Scientist: The target is an outer membrane protein with a beta-barrel domain, from Umboniibacter: MIWRTLLLAIGLALPLAASAENQFRIGGEFTLAREADNVFGDSTAVQAQFVGEYVFNQTIGINIELGEYVNSSDDFDLDVRARLVQSFATLYLPVNDDLRFYGGAGYYWMNDIDLCDADNCIDLDDFSSSDYALQGGIEFSDFDGWAFAVEYEGLRGKDDFENSIGFRFGYAF

The starting minibinder is: MKEVKKLIRKALKAYKEYLEEKGIDEINPDDLMDYLNEVLEVYKEHKDEVEDPYSDDFLDEVVEKALKKRNK

Folding the sequences together gives this model.
């Protein structure tokens, strides 16, 4: 009984995915940001995200990115860790059949923040934040498989952006 | 996340200065985490009393109050 419902749902979704050059894509993203701090020492922030995206007519994508943020202090052996959720509306501009520029805007939600040493964590959820974010980059892809991108991402802070650069990879169905 | 690092940075700087005044050469990791937890408890108690809970003046007061508790 449940199987028939699942087969019907899959059958209805496949024509949408194949029509009008629309794509459903899944993948991952890895970004780095580096900041010098005279007291805290140099710090490196890493973002690792699972990415799901639907792209309409190869032009406009709506995505969601789910994953983790970790910022490590070299001097104190302390980590700030958080859950990071992001969602963007992204415009894709073709350069040729295999290459696209893209730029987008959206929001991020940073929650479940902890300050940890090797053994223990302190709850920092009072510093949970959300604001607008920007993404942009260059993607190597075609309609029928793997996509790879070099990406800039900016998370809006109080007065400026927390900037990062990295790569994204995915597979289109 | 810069805001989180701002409070932690101020707390760590004050902790180093406190240890230097006391003549303590080594950082006890358990004491550091106890101190940081106290700083965060003070922050939680007072963050709703100010217009900008990320301002330098407020964060400096939070750290100063946490250190005063340790001196008593």
């Amino acid at each position: 009984m449940i199987w028939r419902t699942l087969l019907l749902a899959i059958g209805l979704a496949l024509p949408l995915a194949a029509s009008a050059e629309n794509q459903f894509r899944i993948g991952g993203e890895f970004t780095l940001a580096r900041e010098a701090d005279n007291v805290f020492g140099d710090s490196t922030a890493v973002q690792a995200q699972f990415v799901g995206e639907y792209v309409f007519n190869q032009t406009i994508g709506i995505n969601i990115e789910l994953g983790e943020y970790v910022n490590s202090s070299d001097d104190f052996d302390l980590d700030v860790r958080a859950r990071l959720v992001q969602s963007f509306a992204t415009l894709y501009l073709p350069v040729n059949d295999d290459l696209r520029f893209y730029g987008g805007a959206g929001y991020y939600w940073m929650n479940d923040i902890d300050l940890c040493d090797a053994d223990n964590c302190i709850d920092l959820d009072d510093f949970s934040s959300s604001d607008y974010a920007l993404q942009g980059g260059i993607e190597f892809s075609d309609f029928d498989g793997w996509a790879f991108a070099v990406e800039y991402e900016g998370l809006r802070g109080k007065d400026d952006f927390e900037n990062s650069i990295g790569f994204r990879f995915g597979y289109a169905f | 996340m810069k805001e989180v690092k701002k409070l932690i940075r101020k707390a760590l700087k004050a902790y180093k200065e406190y240890l230097e005044e006391k003549g303590i050469d080594e950082i006890n990791p358990d004491d550091l985490m106890d101190y940081l937890n106290e700083v965060l408890e003070v922050y939680k108690e007072h963050k709703d009393e100010v217009e900008d809970p990320y301002s330098d003046d407020f964060l400096d007061e939070v750290v100063e109050k946490a250190l005063k508790k340790r001196n008593k």

Colleague: All structures and binding outcomes here are computed predictions, with nothing measured in an assay.

Scientist: With R9D+M33I, is the binder predicted to become less sticky toward the target?

Colleague: No, about equally sticky. In the binder's first helix, Asp9 gives up arginine's salt bridge to target Asp37 but hydrogen-bonds to the backbone of target Phe40. In the second helix, Ile33 keeps methionine's contacts with target Asp117 and Ile122 but loses Asn120. Gains and losses may cancel. The starting design remains the parent.

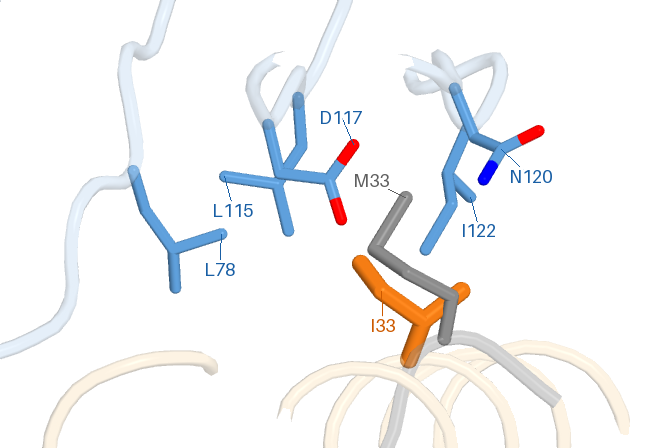
M33I near target Asp117, Asn120 and Ile122, with the old side chain gray, the new one orange and target residues blue. Dashes in these pictures mark polar contacts in a single prediction; only those that persist from model to model count as bonds in the text.

Scientist: Would K2D+K44S be a stronger or weaker candidate?

Colleague: Neither; it is modelled as equivalent, so the parent stays. Binder position 2, in the first helix, loses its salt bridge to target Asp160. In the second helix, Ser44 hydrogen-bonds to target Asp126, which lysine rested against, perhaps compensating.

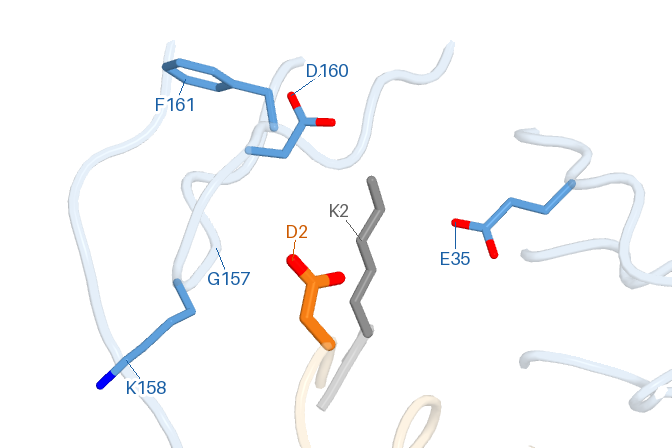
K2D with target Lys158, Asp160 and Phe161.

Scientist: Would K5Y+N37Q help or hurt the interaction?

Colleague: Help, the predictions say. The binder's first-helix Lys5 had a salt bridge to target Glu35. Tyrosine lies against target Glu35, Asn71 and Val80 and hydrogen-bonds to Tyr69 and Asn71, so its ring and hydroxyl seem suited to this partly polar patch. On the binder's second helix, the longer Gln37 settles against target Ile122, which asparagine only grazed. Either could be responsible, and both enter the parent.

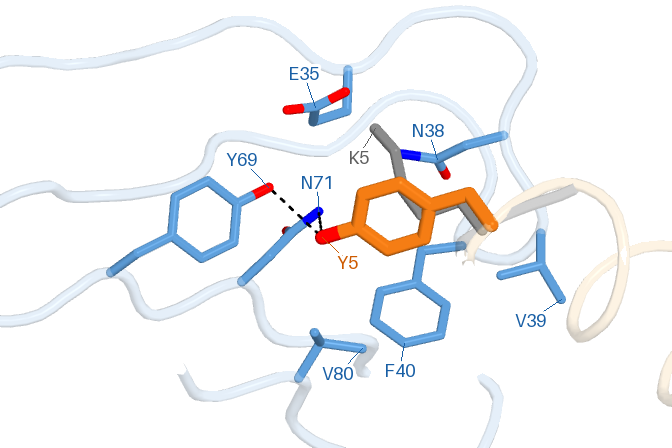
K5Y among target Glu35, Tyr69, Asn71 and Val80.

Scientist: How would you classify the effect of K44R on binding?

Colleague: Predicted binding increases. Binder Lys44 simply leaned on target Asp126. Arginine adds a salt bridge there and a hydrogen bond to the backbone of target Asp123, probably because its broad, charged tip can serve both partners. This mutant becomes the parent.

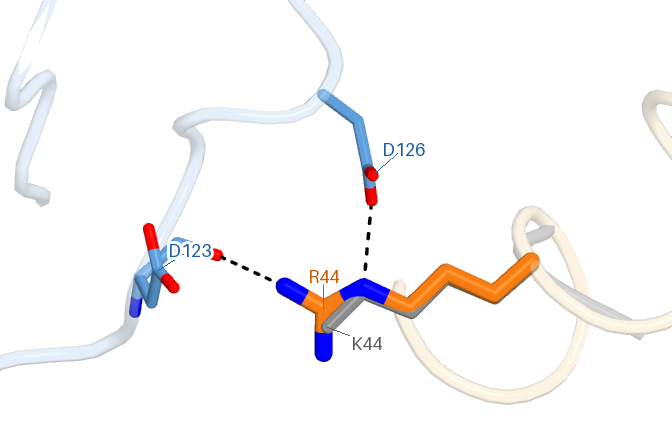
K44R beside target Asp123 and Asp126.

Scientist: Does M33L make the binder less sticky?

Colleague: Yes, it is expected to, and Met33 stays. Methionine spans target Asp117, Asn120, Cys121 and Ile122, while leucine reaches only Asn120 and Ile122. A long, flexible chain may fit best, although isoleucine was tolerated alongside R9D.

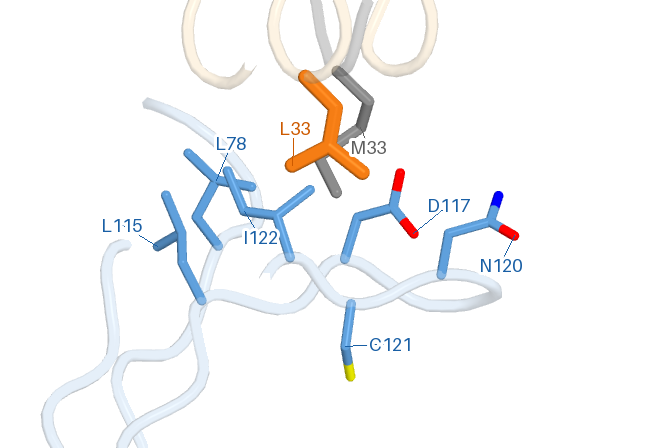
M33L with target Asp117, Asn120, Cys121 and Ile122.

Scientist: Is R9L a stronger or a weaker candidate?

Colleague: It looks equivalent in the predictions and isn't kept. In this parent, binder Arg9 touches only target Val39, with no salt bridge. Leucine makes the same contact, suggesting that the charge matters little here.

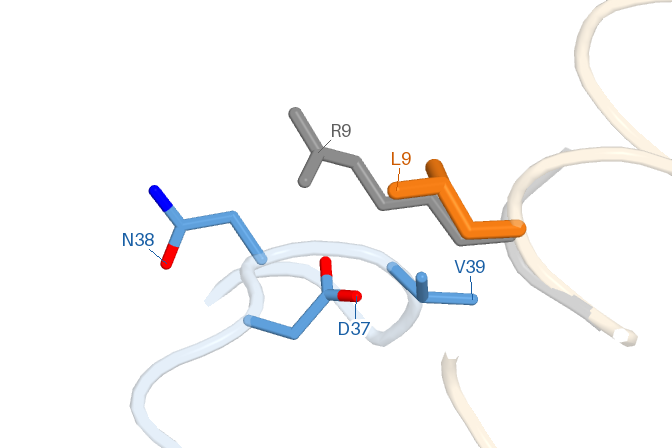
R9L near target Asp37, Asn38 and Val39.

Scientist: Would E3A+R44M help or hurt?

Colleague: Hurt badly, by prediction, so the parent stands. Alanine removes the binder's first-helix Glu3 from near the like-charged target Glu162, while methionine cannot form Arg44's polar bonds to target Asp123 and Asp126. That loss is a plausible cause, but the replacements come together, and the mutant has no reliable bound arrangement to inspect.

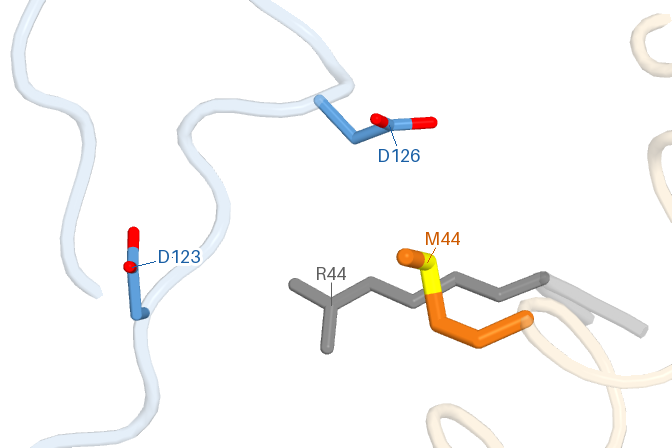
R44M with target Asp123 and Asp126.

Scientist: Does P29L leave binding increased, decreased or unchanged?

Colleague: Sharply decreased, as computed, and it is dropped. Binder Pro29, in the second helix, only brushes target Asp117, and the leucine mutant cannot be placed with confidence. Contacts don't explain this; proline's rigid ring may help set the local backbone shape.

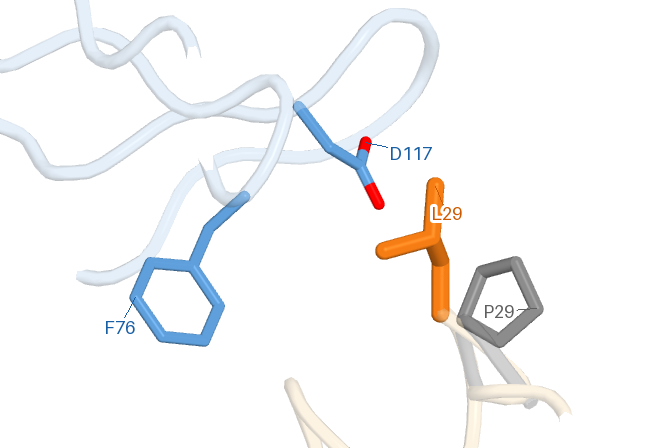
P29L near target Phe76 and Asp117.

Scientist: With V4A, does the binder become less sticky?

Colleague: No, it is predicted to become stickier, and Ala4 joins the parent. At this first-helix position, both valine and alanine touch target Phe127, so the contacts offer no explanation. Alanine favors helices and takes less room, either of which might help.

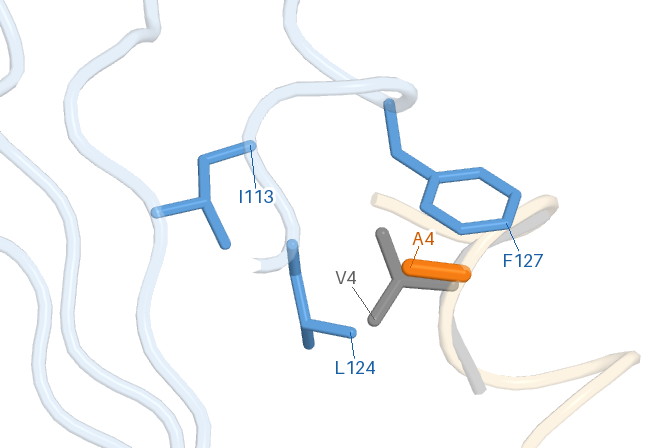
V4A with target Ile113, Leu124 and Phe127.

Scientist: Would L36P+Y54F be stronger or weaker?

Colleague: Far weaker in the predictions, so neither is kept. In the binder's second helix, Leu36 skimmed target Leu78, Leu115 and Ile122; proline sits against Leu115. Binder loop residue 54 meets target Phe127 with either ring. Elsewhere, binder Met1 and Lys2 lose their backbone hydrogen bonds to target Glu162, and Tyr5 loses its bond to target Tyr69. I suspect proline distorts the helix, though this pair cannot establish that.

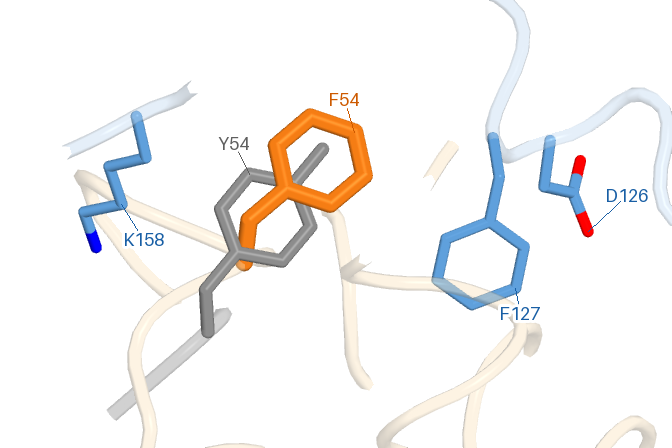
Y54F beside target Asp126, Phe127 and Lys158.

Scientist: Would A4Y+K16M help or hurt?

Colleague: It is expected to hurt, and the parent holds. Both lie in the binder's first helix, where Met16 touches target Phe76 just as lysine did. Tyr4 keeps alanine's contact with target Phe127, reaches Val80 and Leu124, and hydrogen-bonds to Tyr69. Yet binder Met1 and Lys2 again lose their backbone bonds to target Glu162. The bulky ring may displace the binder's tip, though Met16 could share the blame.

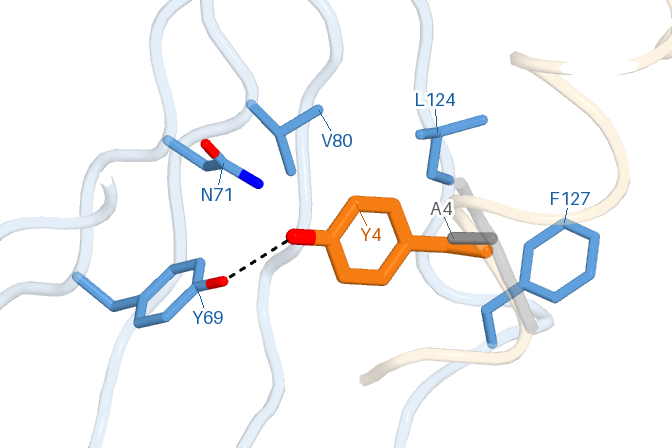
A4Y among target Tyr69, Val80, Leu124 and Phe127.

Scientist: How would you classify L40M+E51P?

Colleague: Computed binding increases, and both are carried forward. In the binder's second helix, Leu40 touched only target Leu124 in this parent; flexible methionine covers Ile122, Leu124 and Phe127, a good match for that greasy surface. Binder position 51 has no lasting target contact before or after, but proline might stiffen its loop, so the credit is unresolved.

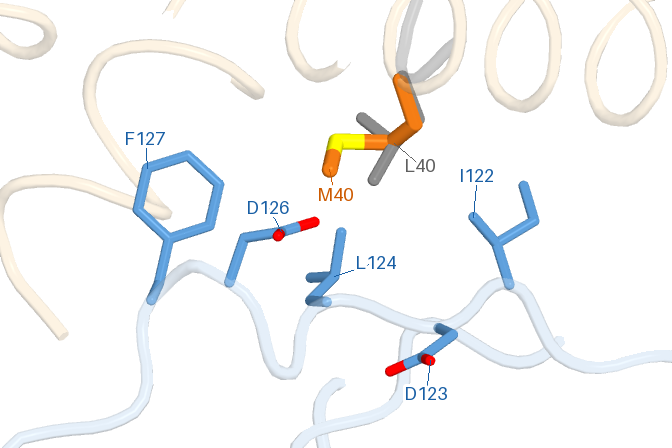
L40M against target Ile122, Leu124 and Phe127.

Scientist: Does D34S make the binder less sticky?

Colleague: No, predicted stickiness is about the same, and the parent is retained. Neither aspartate nor serine at this second-helix position engages the target steadily. Binder Lys16 loses contact with target Phe76, at no apparent cost.

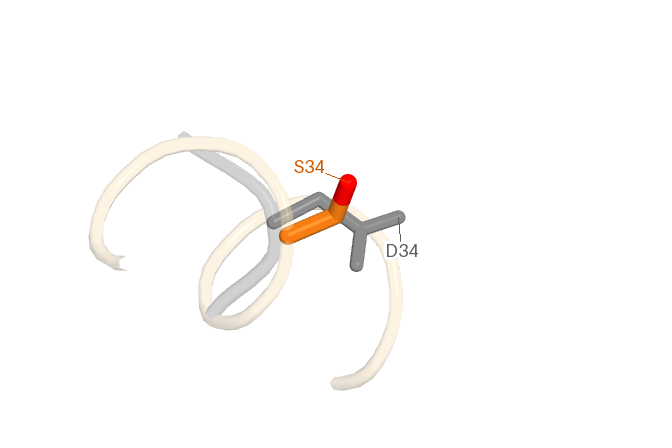
D34S, with no target residue close enough to draw.

Scientist: Is M1I a stronger or a weaker candidate?

Colleague: Weaker, as modelled, so Met1 stays. At the binder's N-terminus, isoleucine still meets target Tyr69, Met110 and Ile113, but the backbone hydrogen bond to target Glu162 disappears. Branching close to the backbone may shift the chain. Binder Leu32 also loses touch with target Phe76.

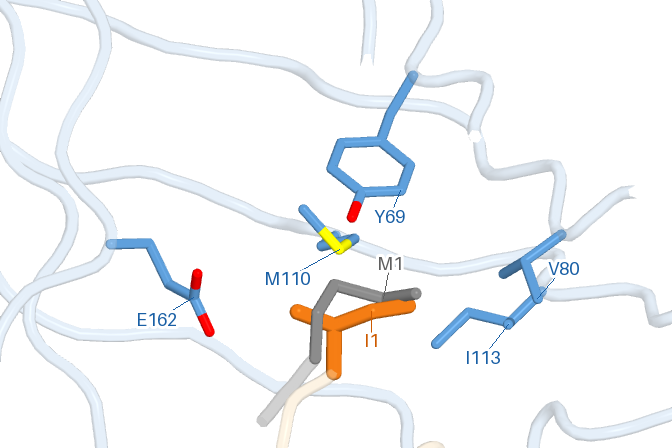
M1I with target Tyr69, Met110, Ile113 and Glu162.

Scientist: Would E3Y help or hurt?

Colleague: Neither, really, in the predictions, and it isn't adopted. Binder Glu3 now rests on target Phe127; tyrosine keeps that contact and adds Lys158. Possibly offsetting this, binder Asp52 loses its salt bridge to target Lys158, and binder Lys2 and Gln37 lose contact with target Asp160 and Ile122, respectively.

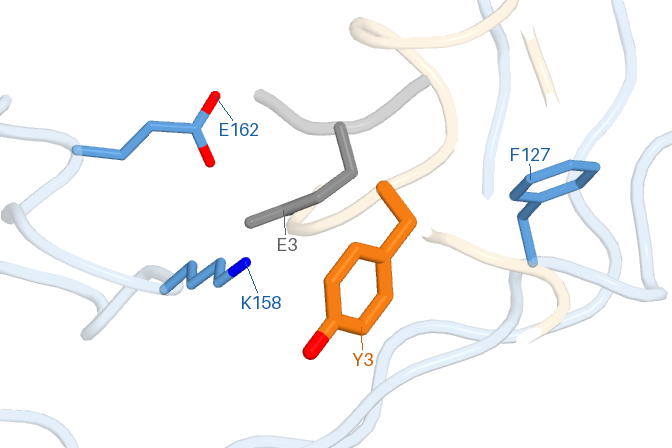
E3Y near target Phe127, Lys158 and Glu162.

Scientist: Which design comes out best overall?

Colleague: The one carrying V4A+K5Y+N37Q+L40M+K44R+E51P, predicted to bind far better than the start, with a confidently modelled interface: MKEAYKLIRKALKAYKEYLEEKGIDEINPDDLMDYLQEVMEVYREHKDEVPDPYSDDFLDEVVEKALKKRNK

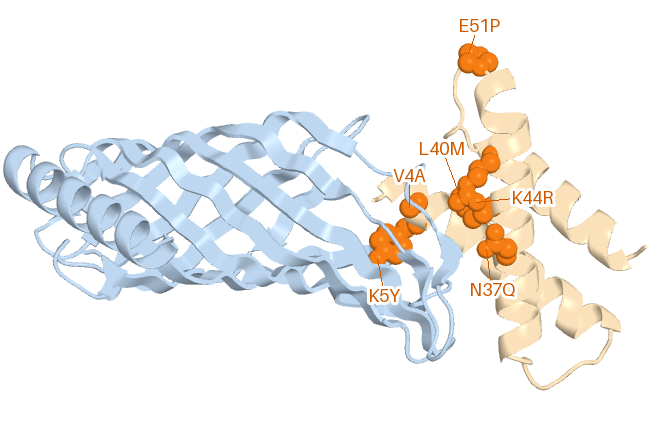
The final complex, with the target pale blue, the binder pale orange and side chains that differ from the start as orange spheres.

Scientist: So what does this target want from a binder?

Colleague: The predictions favor nonpolar coverage with well-placed polar bonds. On the binder's first helix, that means a small residue at 4, against target Phe127, and tyrosine at 5, bonding to target Tyr69 and Asn71. Binder Ile8 and Leu12 cover target Phe40 throughout, though neither was varied. Methionine is preferred at 1, where the backbone bonds to target Glu162, and at 33, along target Asp117 to Ile122. Binder position 44 favors arginine, facing target Asp123 and Asp126. Gln37 and Met40 appear to suit the patch around target Ile122, though each arrived with a partner.

Binder positions 9 and 34 look tolerant, as does tyrosine at 3. The predictions argue against leucine at 29 or 33 and isoleucine at 1. Less certainly, since these come from paired replacements, they warn against proline at 36, bulk at 4 and a nonpolar side chain at 44.